# Substitutions in a nanobody against a Variovorax outer membrane surface antigen

The target was an outer membrane surface antigen from Variovorax, possibly a single domain of it. The site combined helices, their connecting loops and neighbouring strands, and was largely aromatic and aliphatic.

Target sequence: MHRSEGIRWLVAAAAALVTMSADARPMDFYNGIRDQPITRFSKADVDVMTKTINKALDGEDGVTTKWESGSNASGSVTPSKDPKGRPGCKLARVENRHGSLQNAGDYIFCRNKSTAKGAPPWQVVGPWSGN

Starting nanobody (VHH, 119 residues): QVQLVESGGGLVQAGGSLRLSCAASGITSDINVMGWYRQAPGKERELVAGIILVLGGPYYADSVKGRFTISRDNAKNTVYLQMNSLKPEDTAVYYCAAAEPGKLDKPYWGQGTQVTVSS

The two are predicted to dock like this:
């Protein structure tokens, strides 16, 4: 059957092209966040930030760990107790800067139970709004 | 490089639930943003939900807030969309998208999965 393999691939490629033609802009739901420091970070910046978060969470509560990457990216992480006392979890204040962009937020991190290679020691559960 | 495969679509009655999955394969260690878009017949593709995998909470379109939940399996390169209280208006092809840091203008797209909600 001459059509099965080639035609299926061609149809899939055409479908992918159709799905992208409706909006040339990537991931528009991030328009409100693309002026946030983290969306401007390079891969290297994200790696430094991630290492700093894990180091701070392994450290003493209340101690701020700062980081810098390249000429434009920097931040800090300050851990504290999880307000709800969840086992294996901490609250962290994360501050980020990229050039003139800067922000800060509070996030809950819990120890990652996965032992898969590349799994981070701490996994963000989500932002914390004070309740 | 990165391939995204959606699954979990189907036909469901209004008020029902479906759970979509998006499995990422290939060189996925650099993916830090994933999300779901949908396109209904005769309409433009629209945002449904997104998540920043490294740091950040979920984001939702107003039309799905309170009904849909995006989540991630930390042990797998998989993102889920739990869709509850489905309405006929949710009928669409649902597409997974993913992006690398600093490359939000060059996302990867899946082929889509059909969701049909009957009244």
């Amino acid at each position: 059957m001459h059509r099965s393999e080639g035609i299926r691939w061609l149809v899939a490629a055409a479908a992918a092209l159709v799905t992208m033609s409706a909006d040339a802009r990537p991931m528009d739901f991030y328009n409100g966040i693309r002026d946030q420091p983290i969306t401007r970070f390079s891969k290297a910046d994200v790696d430094v930030m991630t290492k700093t978060i894990n180091k701070a969470l392994d450290g003493e509560d209340g101690v701020t760990t700062k980081w810098e990457s390249g000429s434009n990216a920097s931040g800090s992480v300050t851990p504290s107790k999880d307000p709800k006392g969840r086992p294996g979890c901490k609250l962290a204040r994360v501050e980020n800067r990229h050039g003139s962009l800067q922000n800060a937020g509070d996030y809950i991190f819990c120890r990652n139970k996965s032992t898969a290679k590349g799994a981070p020691p701490w996994q963000v559960v989500g932002p914390w709004s004070g309740n | 490089q990165v391939q995204l495969v959606e699954s979990g679509g189907g036909l469901v009655q209004a008020g029902g639930s479906l759970r979509l999955s998006c499995a990422a394969s290939g060189i996925t260690s650099d993916i830090n943003v994933m999300g779901w878009y949908r396109q209904a017949p005769g309409k433009e593709r629209e945002l449904v939900a997104g998540i920043i995998l490294v740091l950040g909470g979920p984001y939702y379109a107003d039309s799905v807030k309170g009904r849909f939940t995006i989540s991630r399996d930390n042990a797998k390169n998989t993102v889920y969309l739990q869709m509850n209280s489905l309405k006929p208006e949710d009928t669409a092809v649902y597409y997974c998208a993913a992006a690398e840091p600093g490359k939000l203008d060059k996302p990867y797209w899946g082929q889509g999965t059909q969701v049909t909600v009957s009244s």

Residues are numbered sequentially along each chain, not by an antibody scheme. In the starting model, the nanobody's framework Tyr37 and Leu47 and CDR1 Val33 gathered around target Phe29. CDR2 Leu55 sat in a pocket formed by target Ile38, Val94, Tyr107 and Phe109, while CDR1 Asp30 made a salt bridge to target Lys43.

All structures were computed models, and all binding effects were predicted from them rather than measured. Each design was made from, and compared with, the best so far, called the reference.

1. With isoleucine in place of Val33 in CDR1 and glutamate in place of Pro101 in CDR3, the nanobody was predicted to bind far worse. The valine had rested against target Phe29 and Tyr30, and the proline against target Lys43 and Val46. Glutamate might have paired with the lysine, but the complex could not be modelled reliably, so the cause remained unclear. The starting design stayed the reference.

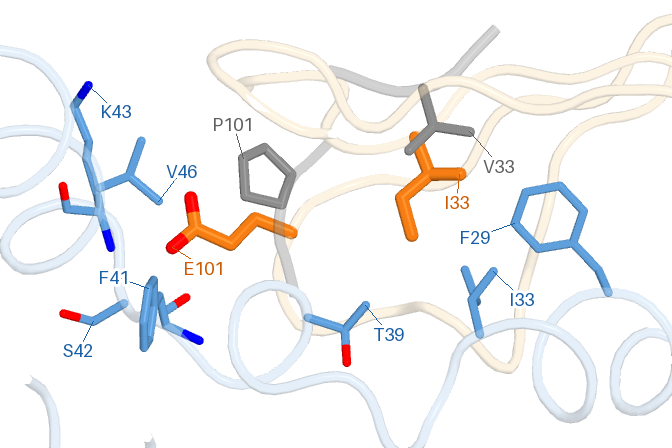
Glutamate in place of Pro101 and isoleucine in place of Val33, with old side chains gray, new ones orange, and target residues including Phe29, Lys43 and Val46 blue. Only one of the repeated predictions is pictured each time, with dashes for its possible hydrogen bonds; a bond that most other predictions lack is treated as absent in the text.

2. Glutamine in place of Leu55 in CDR2, with asparagine in place of Gly102 in CDR3, lowered predicted affinity sharply, and neither was kept. The leucine had occupied the hydrophobic pocket, whereas the glycine had only grazed target Thr39 and Phe41. No dependable binding mode emerged. Burying a polar amide in that pocket was a plausible cost, though it was not tested alone.

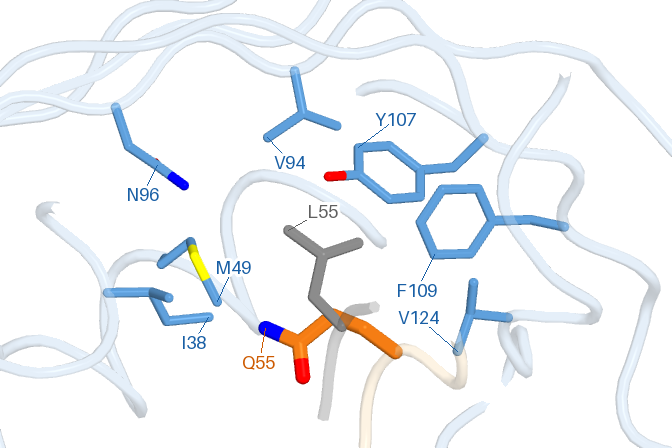
Glutamine in place of Leu55, laid onto the earlier pose, among target Ile38, Val94, Tyr107 and Phe109.

3. A design with phenylalanine in place of Leu55 and tryptophan in place of Gly102 was predicted to bind better and became the reference. Phenylalanine kept the leucine's partners, reached target Met49 and Ile53, and made backbone hydrogen bonds to target Asn103 and Tyr107. The tryptophan lay against target Ser42, Lys43 and Val46. The nanobody shifted, giving up some packing, including that of its Tyr59 on target Tyr30. A fuller pocket probably helped, but either substitution could have supplied the gain.

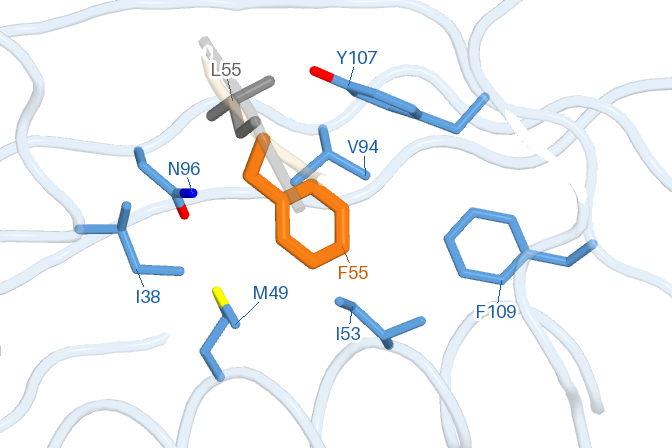
Phenylalanine in place of Leu55, with the old binder laid onto the new pose, among target Ile38, Met49, Ile53 and Tyr107.

4. Leucine in place of Phe55, together with aspartate in place of Leu104 in CDR3, was predicted to be very harmful, and the pair was dropped. Leu104 had leaned on target Tyr30, Arg34 and Thr39, and the variant could not be placed with confidence. Since leucine at 55 had supported the starting interface, putting a charge into the packing at 104 may well have added to any cost of losing the ring.

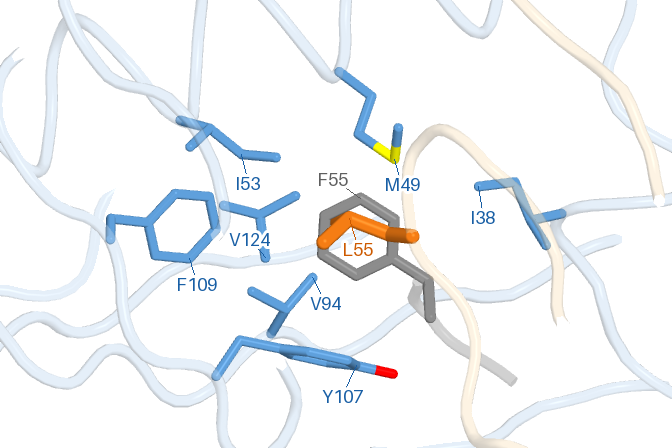
Leucine in place of Phe55 beside target Ile38, Met49, Ile53 and Val94.

5. Predicted affinity fell steeply with leucine in place of Phe55 and valine in place of Trp102, so the reference stood. Both side chains became smaller, one in the pocket and one beside target Ser42, Lys43 and Val46. An underfilled pocket would fit this result and the preceding one, but there was no trustworthy pose to confirm it.

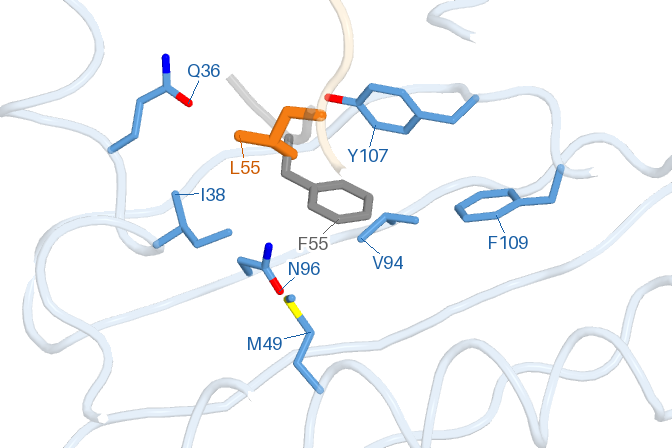
Leucine in place of Phe55 near target Gln36, Ile38, Tyr107 and Phe109.

6. Isoleucine in place of both Gly57 in CDR2 and Leu104 gave a design predicted to bind much worse, which was set aside. Ile57 met target Tyr107, but the glycine's backbone hydrogen bond to target Gln36 disappeared. Ile104 kept target Tyr30 and Arg34 and exchanged Thr39 for Phe29. As the nanobody moved, its Phe55 lost the hydrogen bond to target Asn103. The new packing apparently did not repay the rearrangement.

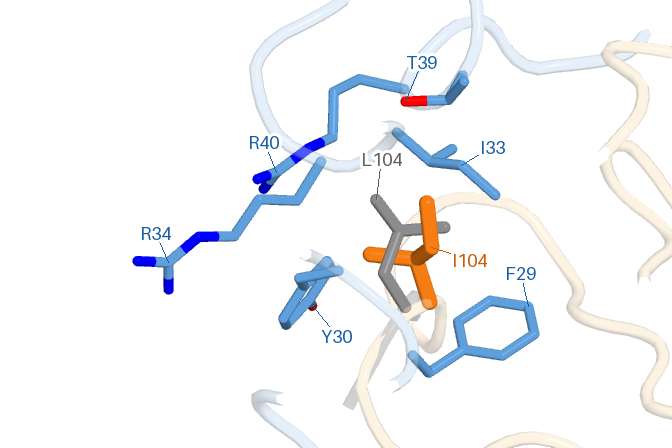
Isoleucine in place of Leu104, with the old binder laid onto the new pose, near target Phe29, Tyr30, Arg34 and Thr39.

7. On its own, asparagine in place of Gly56 in CDR2 was predicted to be strongly harmful. The glycine had brushed target Gln36, Asn103 and Tyr107, whereas asparagine found no lasting partner. Nearby, binder Ile52 lost target Thr39, and binder Val54 lost target Tyr107 and Val124. The loop probably needed glycine's small size or backbone freedom here, and glycine stayed.

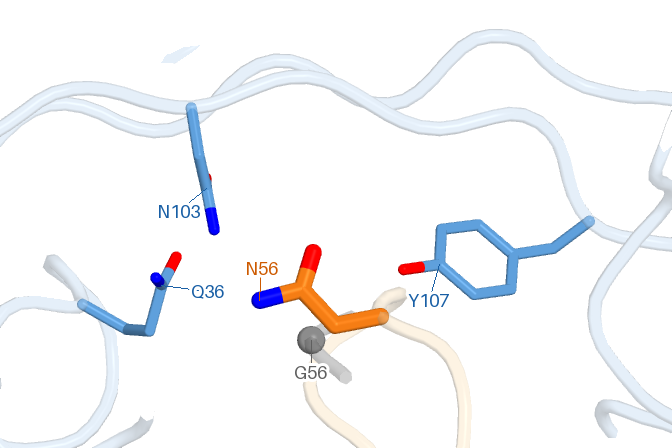
Asparagine in place of Gly56 beside target Gln36, Asn103 and Tyr107.

8. With leucine in place of Ala99 and tyrosine in place of Pro101, both in CDR3, predicted affinity fell. Leucine reached target Phe29, where alanine had made no consistent contact. Tyrosine, however, traded the proline's packing on target Ile38 for glancing contacts, and in the altered pose binder Trp102 left target Ser42. Losing proline's restraint may have loosened the loop. Neither substitution was retained.

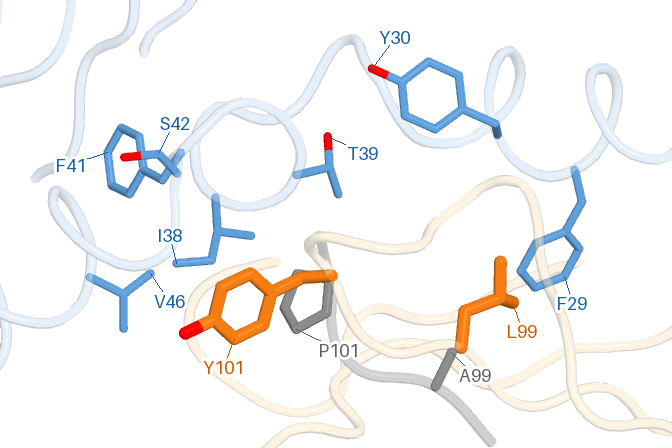
Tyrosine in place of Pro101 and leucine in place of Ala99, with target Phe29, Ile38, Phe41 and Val46.

9. Leucine in place of Asn32 in CDR1, with threonine in place of Gly57, raised predicted affinity, and this design became the reference. Leucine settled against target Ile38, which asparagine had hardly reached. Threonine gave up the hydrogen bond to target Gln36 and only skimmed target Tyr107 and Pro127. The pose adjusted, bringing binder Asp30 back against target Lys43 and binder Val54 onto target Met49. The hydrophobic match at 32 seemed the likelier benefit, although it was not isolated.

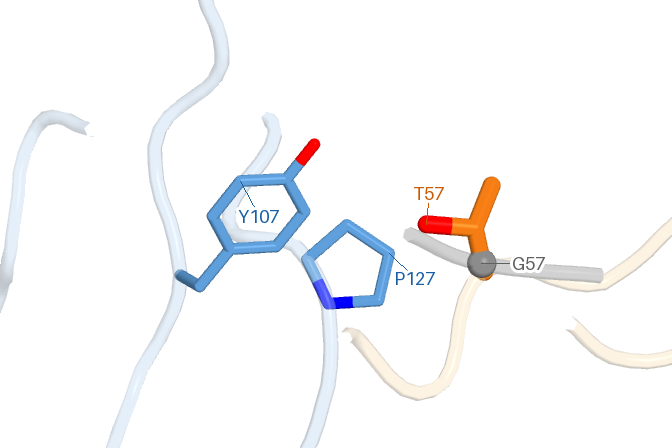
Threonine in place of Gly57, with the old binder laid onto the new pose, near target Tyr107 and Pro127.

10. The design carrying asparagine in place of Asp30 and tryptophan in place of Tyr59 in CDR2 was predicted to bind far worse and was discarded. The neutral amide lost the salt bridge to target Lys43 and lay against target Pro120 instead. Tryptophan pressed closer to target Gly32 than tyrosine had, but the nanobody moved and its Leu32 left target Ile38. The charge pair may have helped hold CDR1 in register.

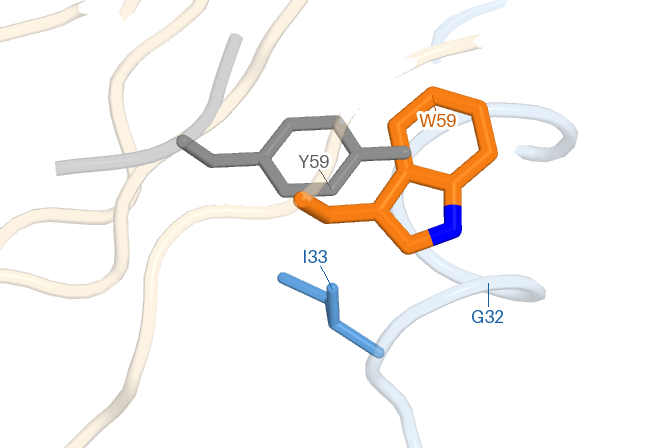
Tryptophan in place of Tyr59 beside target Gly32 and Ile33.

11. Valine in place of Ile51 in CDR2 caused a large fall in predicted affinity, so isoleucine remained. Neither residue touched the target steadily, yet the pose changed, separating binder Asp30 from target Lys43 and binder Leu32 from target Ile38. Direct contacts at 51 did not explain this; the isoleucine may have supported the loops from within the nanobody.

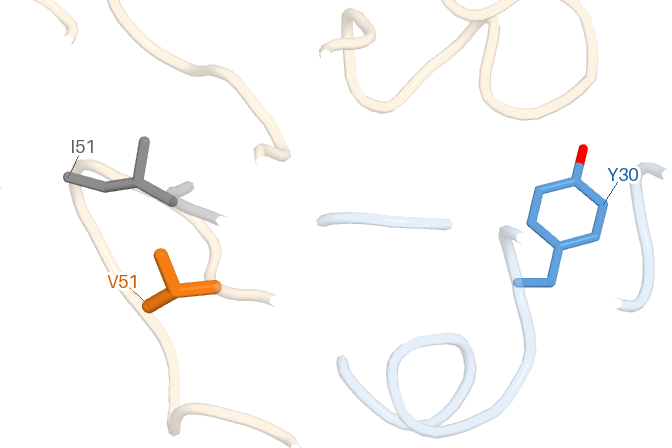
Valine in place of Ile51, shown with target Tyr30.

12. Phenylalanine in place of Leu32 and tyrosine in place of Pro101 were together predicted to be harmful and were not carried forward. Phe32 added target Ile33 and Thr39 to the existing Ile38 contact. Tyr101 lay against target Ile38 and Val46, where proline had only brushed Phe41 and Val46. The added contacts did not account for the loss, though the rings may have crowded each other around target Ile38.

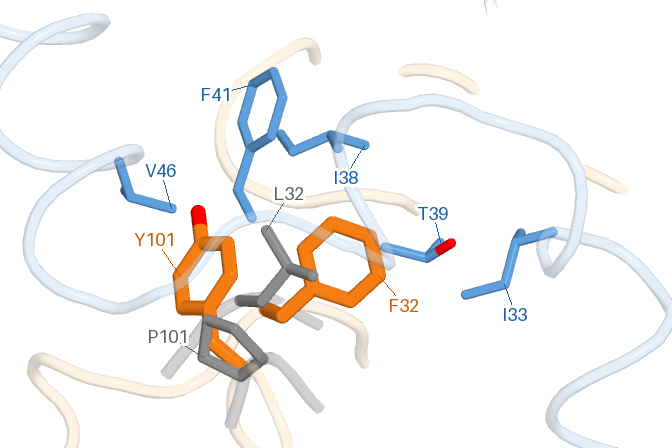
Tyrosine in place of Pro101 and phenylalanine in place of Leu32, with target Ile33, Ile38, Thr39 and Val46.

13. Valine in place of Trp102, with tyrosine in place of Pro107 in CDR3, left predicted affinity about level and the reference unchanged. The tryptophan had by now come to rest on target Arg40, while valine lightly touched target Tyr30 and Thr39. The new tyrosine met target Pro26 instead of the proline's partners, Met27 and Phe29. The substitutions could have been individually harmless or could have cancelled out.

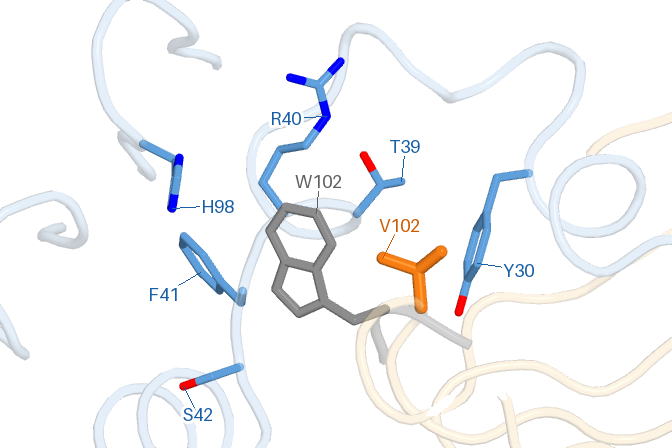
Valine in place of Trp102 near target Tyr30, Thr39 and Arg40.

14. Valine in place of Trp102, on its own, was predicted to be helpful and gave the new reference. Packing on target Arg40 gave way to a backbone hydrogen bond to target Tyr30, perhaps because the smaller side chain let the main chain approach. By comparison, tyrosine at binder position 107 had apparently offset this benefit, and the loss in design 5 more likely involved Leu55, although that background differed.

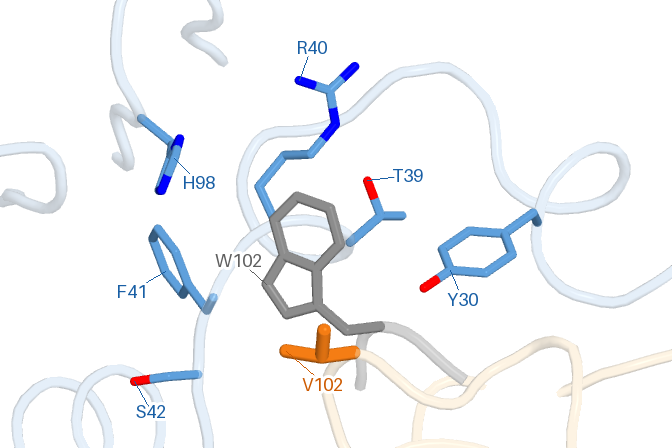
Valine in place of Trp102, with target Tyr30, Arg40, Phe41 and Ser42.

15. With tryptophan in place of Phe55, the nanobody was predicted to bind much worse, and phenylalanine was kept. The indole retained target Ile38, Met49, Val94 and Tyr107 and added Ile53. But the pose moved, taking binder Val54 off target Met49, binder Ala97 off target Phe29 and binder Pro101 off target Lys43. The pocket seemed to accept the larger ring only at the expense of packing elsewhere.

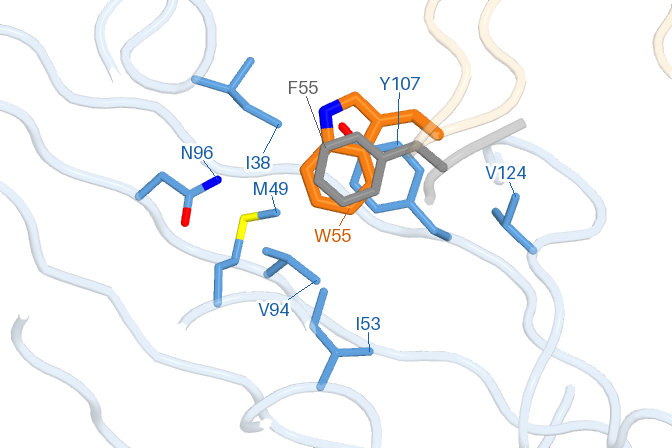
Tryptophan in place of Phe55 among target Ile38, Met49, Ile53, Val94 and Tyr107.

16. Serine in place of Gly50 in CDR2 and tyrosine in place of Phe55 were jointly predicted to be harmless, without displacing the reference. Serine firmed up the glycine's faint contact with target Phe29. Tyrosine kept target Ile38, Met49 and Tyr107, lost Val94 and hydrogen-bonded to Asn96. That polar partner may have roughly repaid the cost of burying a hydroxyl.

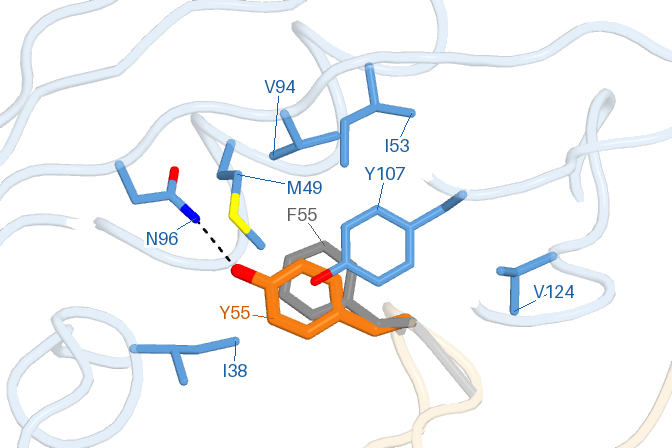
Tyrosine in place of Phe55 among target Ile38, Met49, Asn96 and Tyr107.

17. Predicted affinity fell sharply with isoleucine in place of Asp30 and methionine in place of Val54 in CDR2, and neither was adopted. Isoleucine lay against target Lys43 and Val46 but could not form the salt bridge. Methionine met target Met49, just as valine had, while binder Asn74 lost its hold on target Gln123 and Val124. As in design 10, the missing charge was a reasonable but unproven cause.

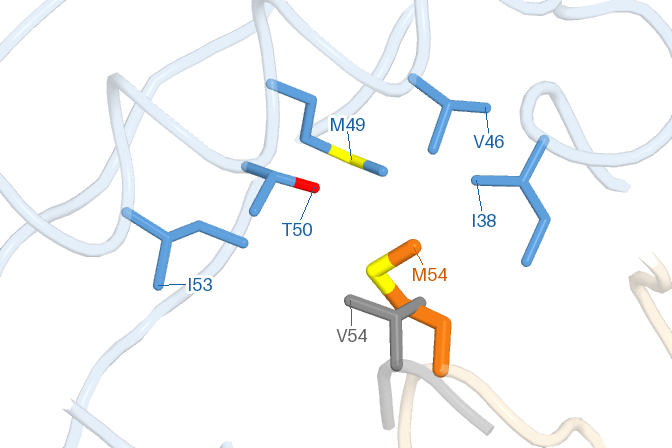
Methionine in place of Val54 near target Val46, Met49, Thr50 and Ile53.

The best overall was design 14, which had a confidently modelled interface and was predicted to bind far better than the start. It carried leucine in place of Asn32, phenylalanine in place of Leu55, threonine in place of Gly57 and valine in place of Gly102.

Final sequence: QVQLVESGGGLVQAGGSLRLSCAASGITSDILVMGWYRQAPGKERELVAGIILVFGTPYYADSVKGRFTISRDNAKNTVYLQMNSLKPEDTAVYYCAAAEPVKLDKPYWGQGTQVTVSS

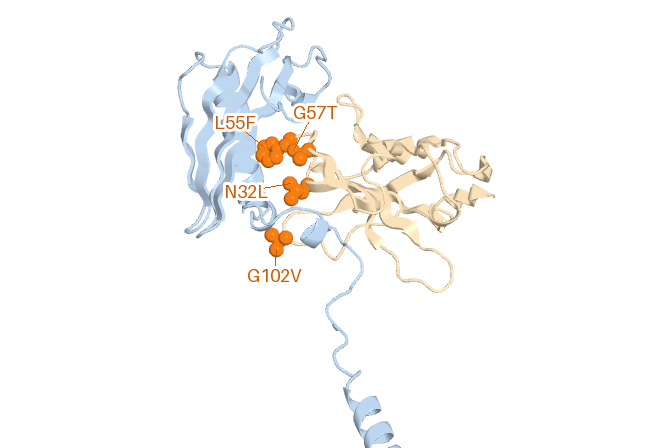
The whole final complex, with the target pale blue, the binder pale orange and side chains that differ from the start as orange spheres.

Against this target, the predictions favored a single aromatic ring at binder position 55, in the pocket lined by target Ile38, Met49, Val94 and Tyr107. Phenylalanine suited it, tyrosine was tolerated alongside binder Ser50, and tryptophan appeared too large. They also favored an aliphatic residue at 32 against target Ile38, introduced together with binder Thr57, and an aspartate at 30 paired with target Lys43. At 102, compact valine was preferred to tryptophan, with a backbone hydrogen bond to target Tyr30. Target Phe29 remained enclosed by largely hydrophobic binder residues, including Val33, Tyr37, Leu47, Leu104 and Pro107.

The clearest binder substitutions to avoid, each tested alone, were tryptophan at 55, asparagine at 56 and valine at 51; the latter two showed that residues with little target contact could still matter. Designs that replaced binder Asp30, Pro101 or Leu104 were also always predicted to bind worse, though each carried a second substitution. Overall, the predictions favored filling the hydrophobic sites with side chains of fitting size while preserving the salt bridge and the residues likely to shape the loops.